The binding site on YlqD, a protein from Bacillaceae, poses a mixed chemical problem. Aromatic and aliphatic side chains from its helices and strands lie among lysines, glutamates and glutamines, so a binder must cover nonpolar surface while satisfying the polar groups it shields from water. The binder here is a 120-residue nanobody. All structures and outcomes are computed, and none is measured.

Target sequence: MKCIRKASVKHVLTSTKRAELTRSFEEEKVQLEREIKQLEFQYHHAQKKTPSQMVPSLKEKFDHEINRRQEKQQSLQFKMDQLNHLTEGSELFFEMTDVLIDVEVGSKWVSAENALTIVVKDGVVHEIRESENRET

Starting binder sequence: QVQLVESGGGMVQPGGSLRLSCAASGFTVSDYLMSWVRRAPGKGPEWVSVISKGDGAKSYADSVEGRFTISRDNAKNTLYLQMNSLKPEDTALYYCARGGGFLGLGLDYWGQGTQVTVSS

Numbering is sequential along each chain and follows no antibody scheme. Each round edits the parent sequence, meaning the best binder so far, and is judged against it. Edits are carried forward only where stated.

Round 1 makes A57V/K58H in CDR2. Binder A57 rests against target K6, and binder K58 forms a salt bridge with target E113. Following A57V/K58H, the complex is predicted to show impaired binding. The variant cannot be placed reliably on the target. A mostly neutral histidine would probably give up the salt bridge, although the valine may also contribute.

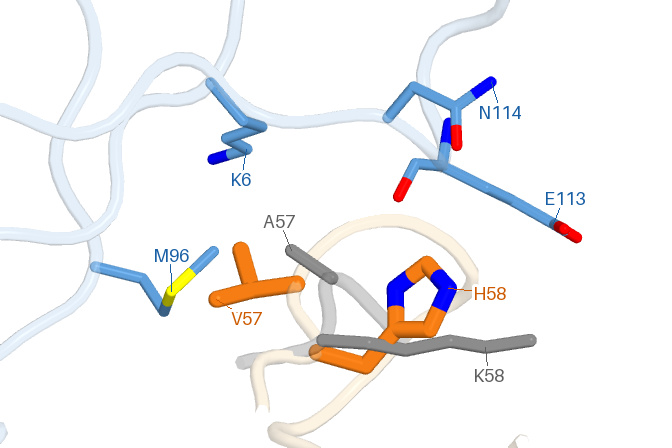
A57V/K58H overlaid on the parent pose near target K6, M96 and E113, with old side chains gray, new ones orange and target residues blue. These views use one predicted model apiece and draw its polar contacts as dashes; only those that persist from model to model count as bonds in the text.

Round 2 makes A57D/F102S. Binder A57 contacts target K6, while F102 in CDR3 lies against target Q82, L83, L86 and L92. The predicted binding verdict for A57D/F102S: worsened. No dependable binding geometry emerges. Serine would leave the leucine-rich patch largely uncovered, a plausible cost that cannot be separated from the effect of A57D.

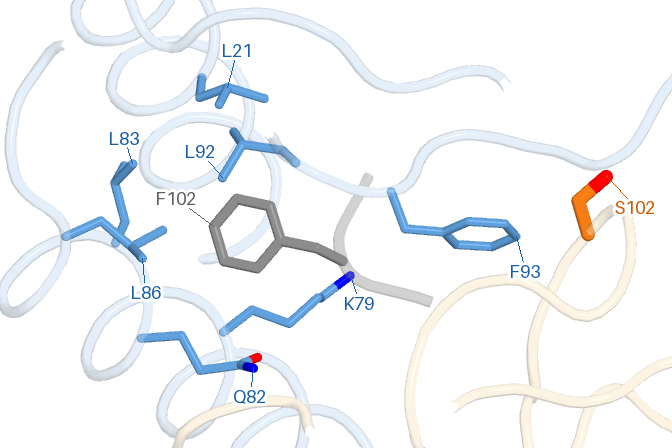
F102S overlaid on the parent pose, with target Q82, L83, L86 and L92.

Round 3 makes G106A at a CDR3 glycine with no persistent target contact. In our computational screen, G106A is predicted to weaken binding greatly. The variant's placement is uncertain, and contacts do not explain the loss. The loop may need a backbone conformation or a tight clearance that only glycine allows.

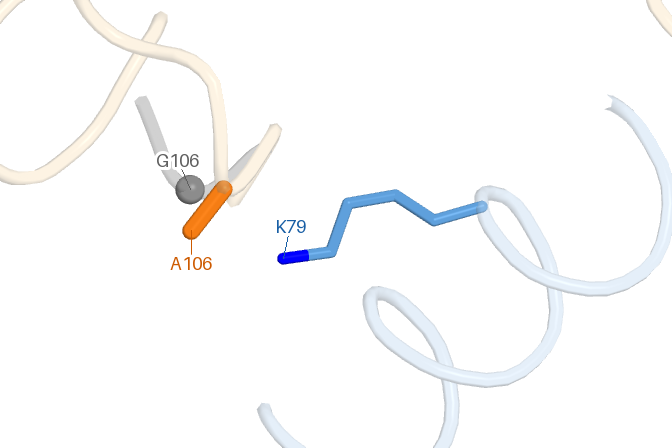
G106A overlaid on the parent pose beside target K79.

Round 4 makes G106I, putting a branched side chain on the same glycine. Following G106I, the modelled complex shows severely impaired binding. Again no clear pose forms. Since small and large replacements both fare badly, the likely cause is the loss of glycine itself.

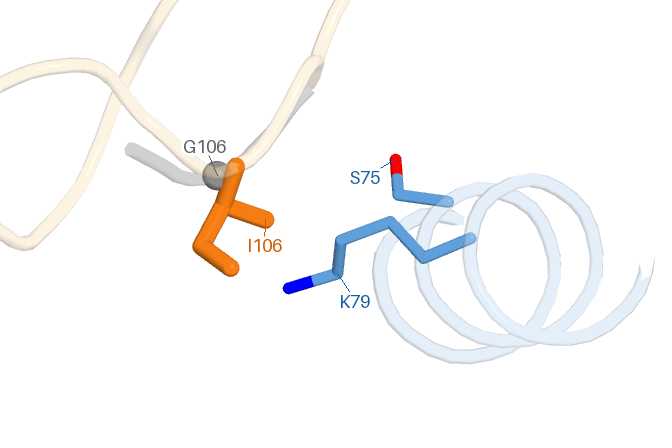
G106I overlaid on the parent pose beside target S75 and K79.

Round 5 makes F102Y/L103R in CDR3. Binder F102 contacts target Q82, L83, L86 and L92, and binder L103 contacts target L21 and F94. The predicted binding verdict for F102Y/L103R: greatly improved. Both edits enter the parent sequence.

Binder Y102 sits among target L21, F25, K79, Q82, L92 and F94, hydrogen-bonding to Q82 and the K79 backbone, and its main chain pairs with that of target F93 and F94. Binder R103 also bonds to the F94 backbone and forms a salt bridge with target E95. Binder G104 and L105 gain backbone hydrogen bonds to target K79 and S75, respectively, while binder L33 and S59 leave target F93. The loop appears to reseat with its polar groups better satisfied, though this round cannot divide the credit between the edits.

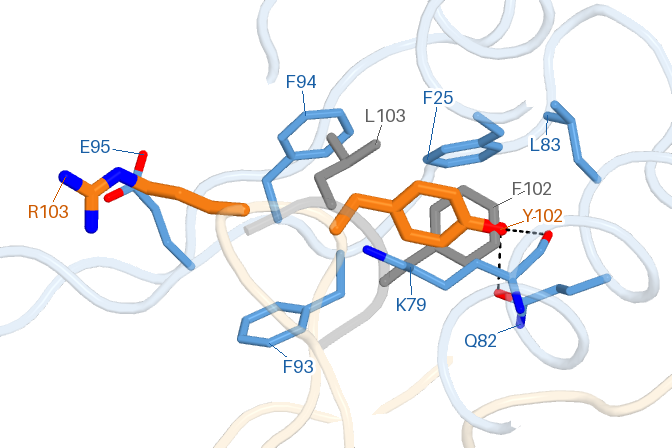
F102Y/L103R among target F25, K79, Q82, F93, F94 and E95.

Round 6 makes D55Y/R103H. Binder D55 in CDR2 touches target K6, and R103 engages target F94 and E95. In our screen, the pair is predicted to weaken binding sharply. No trustworthy pose results. Histidine is probably too short and too weakly charged to replace arginine, but D55Y may share the blame.

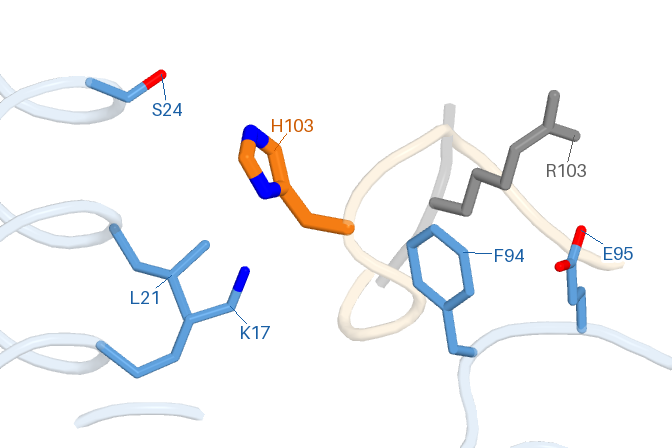
R103H with target L21, F94 and E95.

Round 7 makes G101V in CDR3, where the glycine only grazes target K79, F93 and F94. Following G101V, predicted binding is severely impaired. The complex is poorly defined. Valine may crowd the target strand where the loop must approach closely to pair backbones.

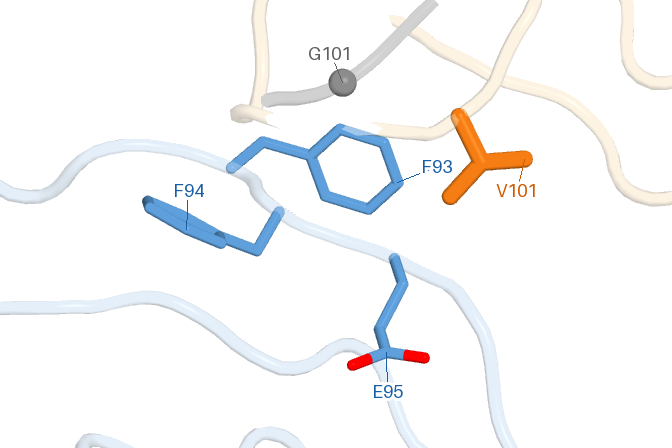
G101V overlaid on the parent pose near target F93, F94 and E95.

Round 8 makes S59I/G100I. Binder S59 in CDR2 hydrogen-bonds to target S8, and G100 in CDR3 brushes target F93 and F94. The computed binding verdict for S59I/G100I: much worsened. The new contacts cannot be assigned. Loss of the serine hydroxyl, crowding at the strand, or both could be responsible.

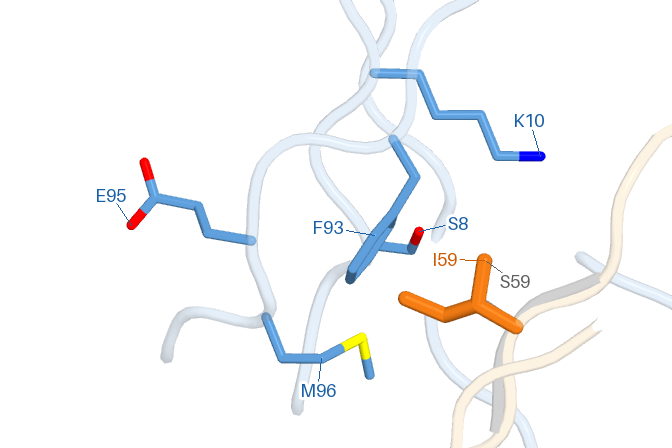
S59I overlaid on the parent pose near target S8, K10 and F93.

Round 9 makes Y102I, replacing the binder tyrosine that spans the target's helices and strand. In our screen, Y102I is predicted to weaken binding. Isoleucine keeps contact with target L21, L92 and F94 and a backbone bond to F93, but loses F25, K79 and Q82. Neighboring binder R103 and G104 also lose backbone hydrogen bonds. Nonpolar bulk thus seems to supply only part of what the longer, hydroxyl-bearing ring provides.

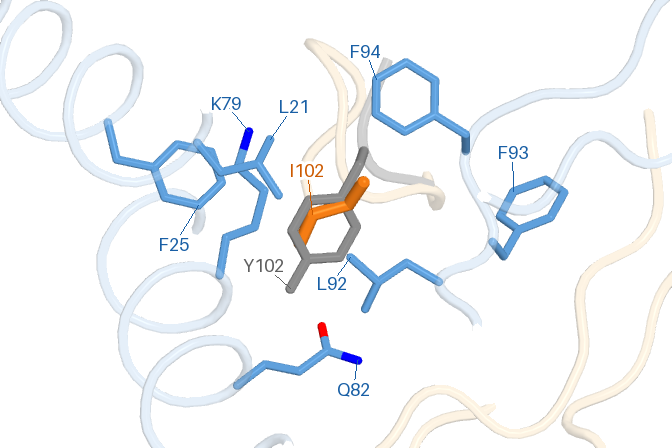
Y102I among target L21, F25, K79, Q82, L92 and F94.

Round 10 makes V50L/Y102H. Binder V50 in CDR2 lies against target F93, and Y102 reaches target F25, K79 and Q82. Following V50L/Y102H, the modelled complex shows greatly impaired binding. Its arrangement is unresolved. The smaller, more polar histidine may fill the tyrosine pocket poorly, and leucine may crowd target F93.

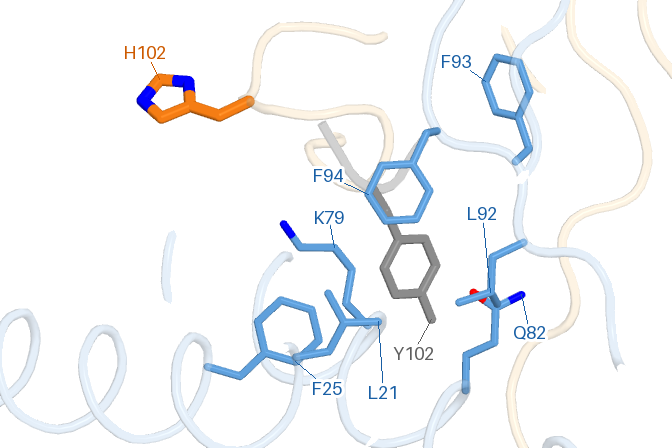
Y102H overlaid on the parent pose near target F25, K79, Q82 and F94.

Round 11 makes S52L/Y102K. Binder S52 in CDR2 touches target M96, while Y102 occupies its largely nonpolar pocket. The predicted binding verdict for S52L/Y102K: much worsened. No reliable placement is found. Lysine would bring a positive charge into that pocket near target K79, a likely penalty, though the share due to S52L is unknown.

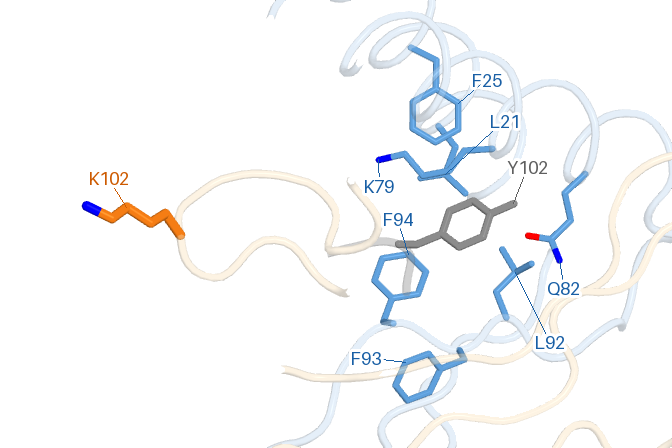
Y102K overlaid on the parent pose near target L21, F25, K79 and L92.

Round 12 makes R103M at the binder arginine that lies along target F94 and pairs with E95. In our screen, R103M is predicted to weaken binding greatly. Methionine turns instead to target L21 and L92, and its backbone bonds to F93. Binder Y102 loses its contact with target F25 and its hydrogen bonds to Q82 and F93. Arginine therefore appears both to supply a salt bridge and to hold the loop in register, whereas a hydrophobic residue competes for the tyrosine pocket.

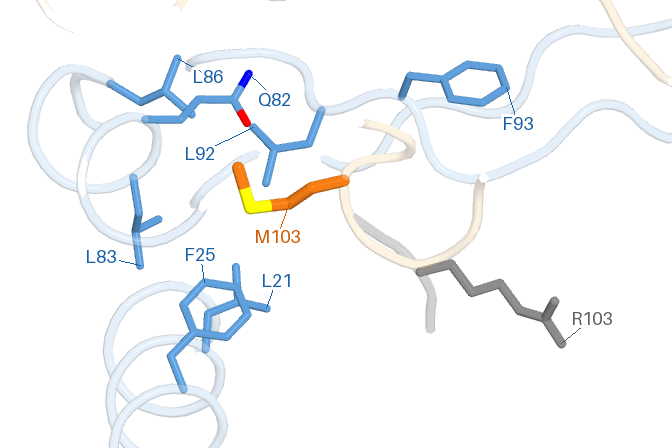
R103M near target L21, L92 and F93, with the parent binder overlaid on the new pose.

Round 13 makes G101E at the binder glycine that skims target K79, F93 and F94. Following G101E, computed binding is severely impaired. The variant has no well-defined pose. Glutamate and valine fare alike despite their different chemistry, which suggests a limit on space or backbone shape.

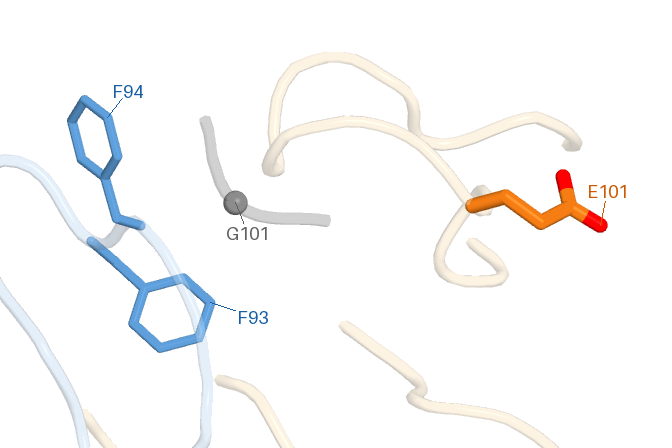
G101E overlaid on the parent pose beside target F93 and F94.

Round 14 makes G56V in CDR2, where the glycine has marginal contact with target E113. The predicted binding verdict for G56V: much worsened. Valine only brushes target K6. Binder D55 loses its contact with K6, binder K58 its salt bridge to target E113, and binder Y102 its bond to the target K79 backbone. A distorted CDR2 turn may shift the binder enough to disturb CDR3.

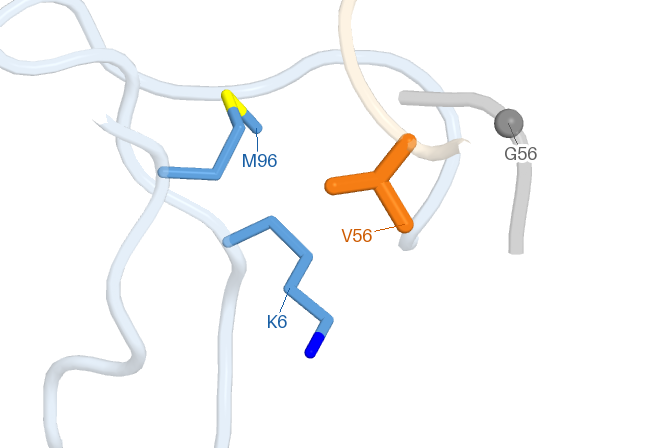
G56V with target K6 and M96.

Round 15 makes L105G in CDR3, where the leucine engages target S75 through a backbone hydrogen bond alone. In our screen, L105G is predicted to strengthen binding, and it joins the parent sequence. Glycine keeps that bond, while binder S52 loses contact with target M96. The contacts do not explain the gain, though glycine may let the loop adopt its bound shape with less strain.

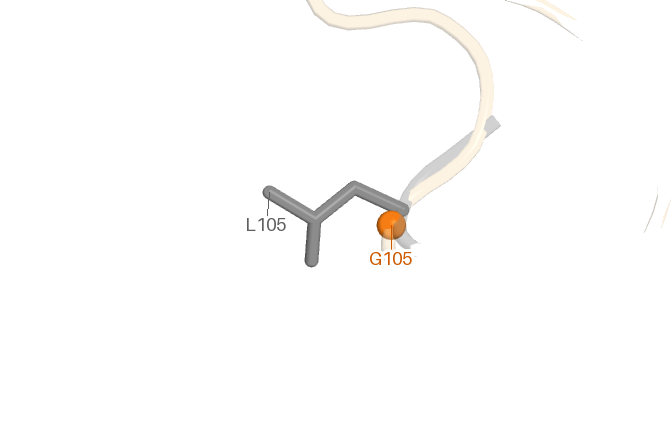
L105G, with no target residue close enough to be drawn.

Round 16 makes D55G/G101A. Binder D55 rests on target K6, and G101 lightly touches target K79, F93 and F94. Following D55G/G101A, the complex is predicted to show impaired binding. Binder G55 only grazes target E113, and A101 presses against target F93. Binder L33, W47 and S52 gain contacts, but Y102 loses its backbone bond to target F94, and binder D62 its salt bridge to target K10. Even a methyl group may disturb the strand pairing, although D55G is a possible cause too.

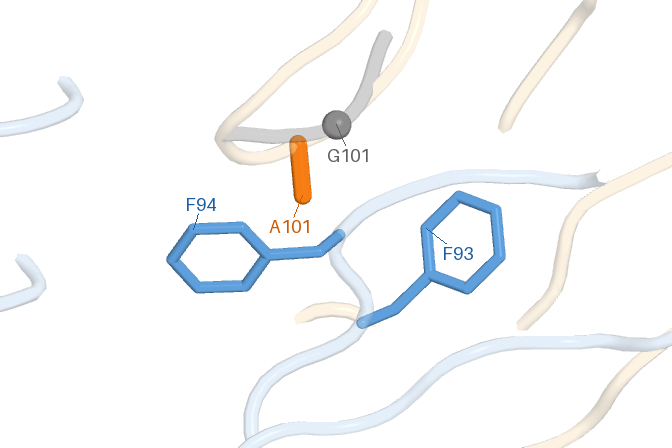
G101A beside target F93 and F94.

Round 17 makes Y32H/R103W. Binder Y32 in CDR1 has no lasting target contact, and R103 engages target F94 and E95. The computed binding verdict for Y32H/R103W: much worsened. Binder H32 remains unengaged, while W103 spreads across target F25, K79, Q82, L83, L86, L92, F93 and F94. Binder Y102 loses target L21 and F25. Tryptophan seems to displace the tyrosine, echoing methionine, although an indirect effect of Y32H is not excluded.

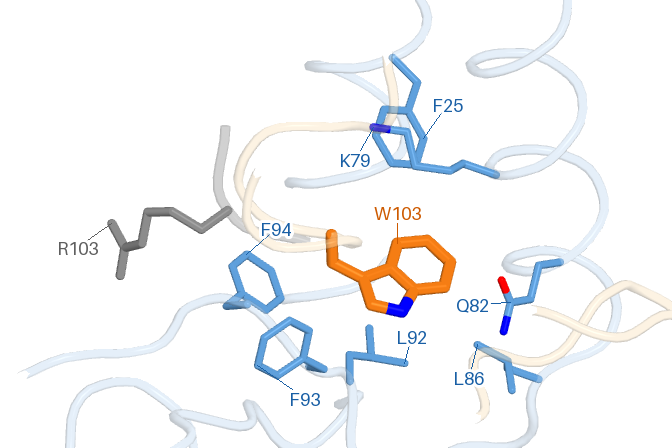
R103W among target F25, K79, Q82, L92 and F94, with the parent binder overlaid on the new pose.

Round 18 makes V50N/G100V. Binder V50 contacts target F93 and M96, and G100 lies just within reach of target F93 and F94. In our screen, the pair is predicted to weaken binding greatly. The binder's position cannot be established. Asparagine probably suits this nonpolar patch poorly, and valine may obstruct the loop's approach.

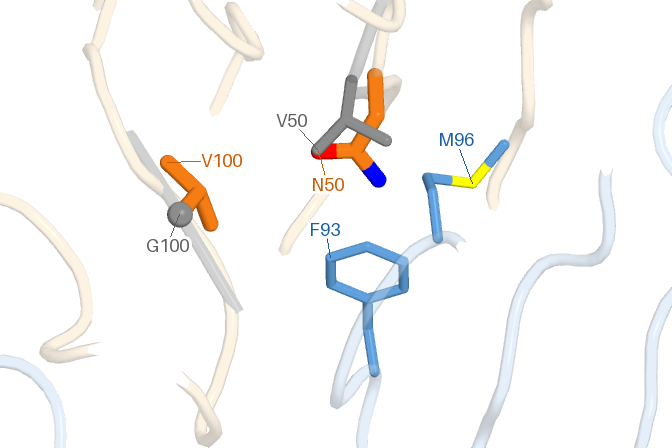
V50N/G100V with target F93 and M96.

The best design of the series carries F102Y/L103R/L105G. It ranks far above the start in predicted binding, and its interface is modelled with moderate confidence.

Final binder sequence: QVQLVESGGGMVQPGGSLRLSCAASGFTVSDYLMSWVRRAPGKGPEWVSVISKGDGAKSYADSVEGRFTISRDNAKNTLYLQMNSLKPEDTALYYCARGGGYRGGGLDYWGQGTQVTVSS

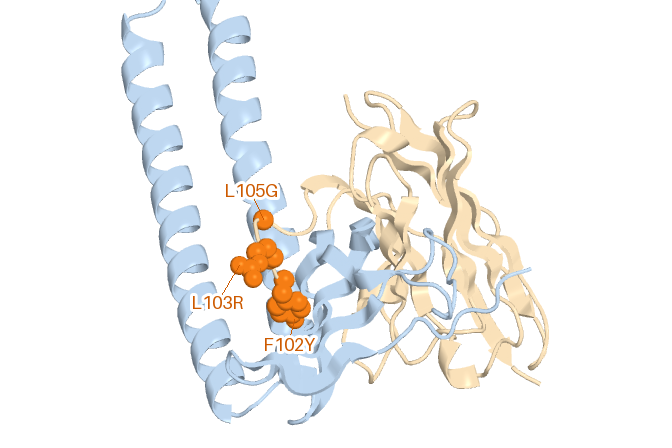
The final complex, with the target pale blue, the binder pale orange and side chains that differ from the start as orange spheres.

The predictions favor a binder whose CDR3 pairs its backbone with target F93 and F94. Binder position 102 is best served by tyrosine, which combines a ring for the pocket around target L21, F25 and L92 with hydrogen bonds to K79 and Q82. Position 103 favors arginine, paired with target E95. Hydrophobic residues there are best avoided, since they appear to pull the loop out of register even when their own contacts are extensive.

Glycine is favored at binder positions 56, 101, 105 and 106, and probably at 100, which is edited only alongside other positions. Sparse contact at these sites does not imply room for a side chain. Around this core, the models favor keeping nonpolar binder V37, P45, W47 and L107 against target F78, and binder V50 against target F93 and M96. At the polar rim, binder K58 pairs with target E113, binder S59 with target S8, binder D62 with target K10 and R129, and binder R39 with target D81. None of these supporting binder residues is edited alone, so their individual importance is less certain.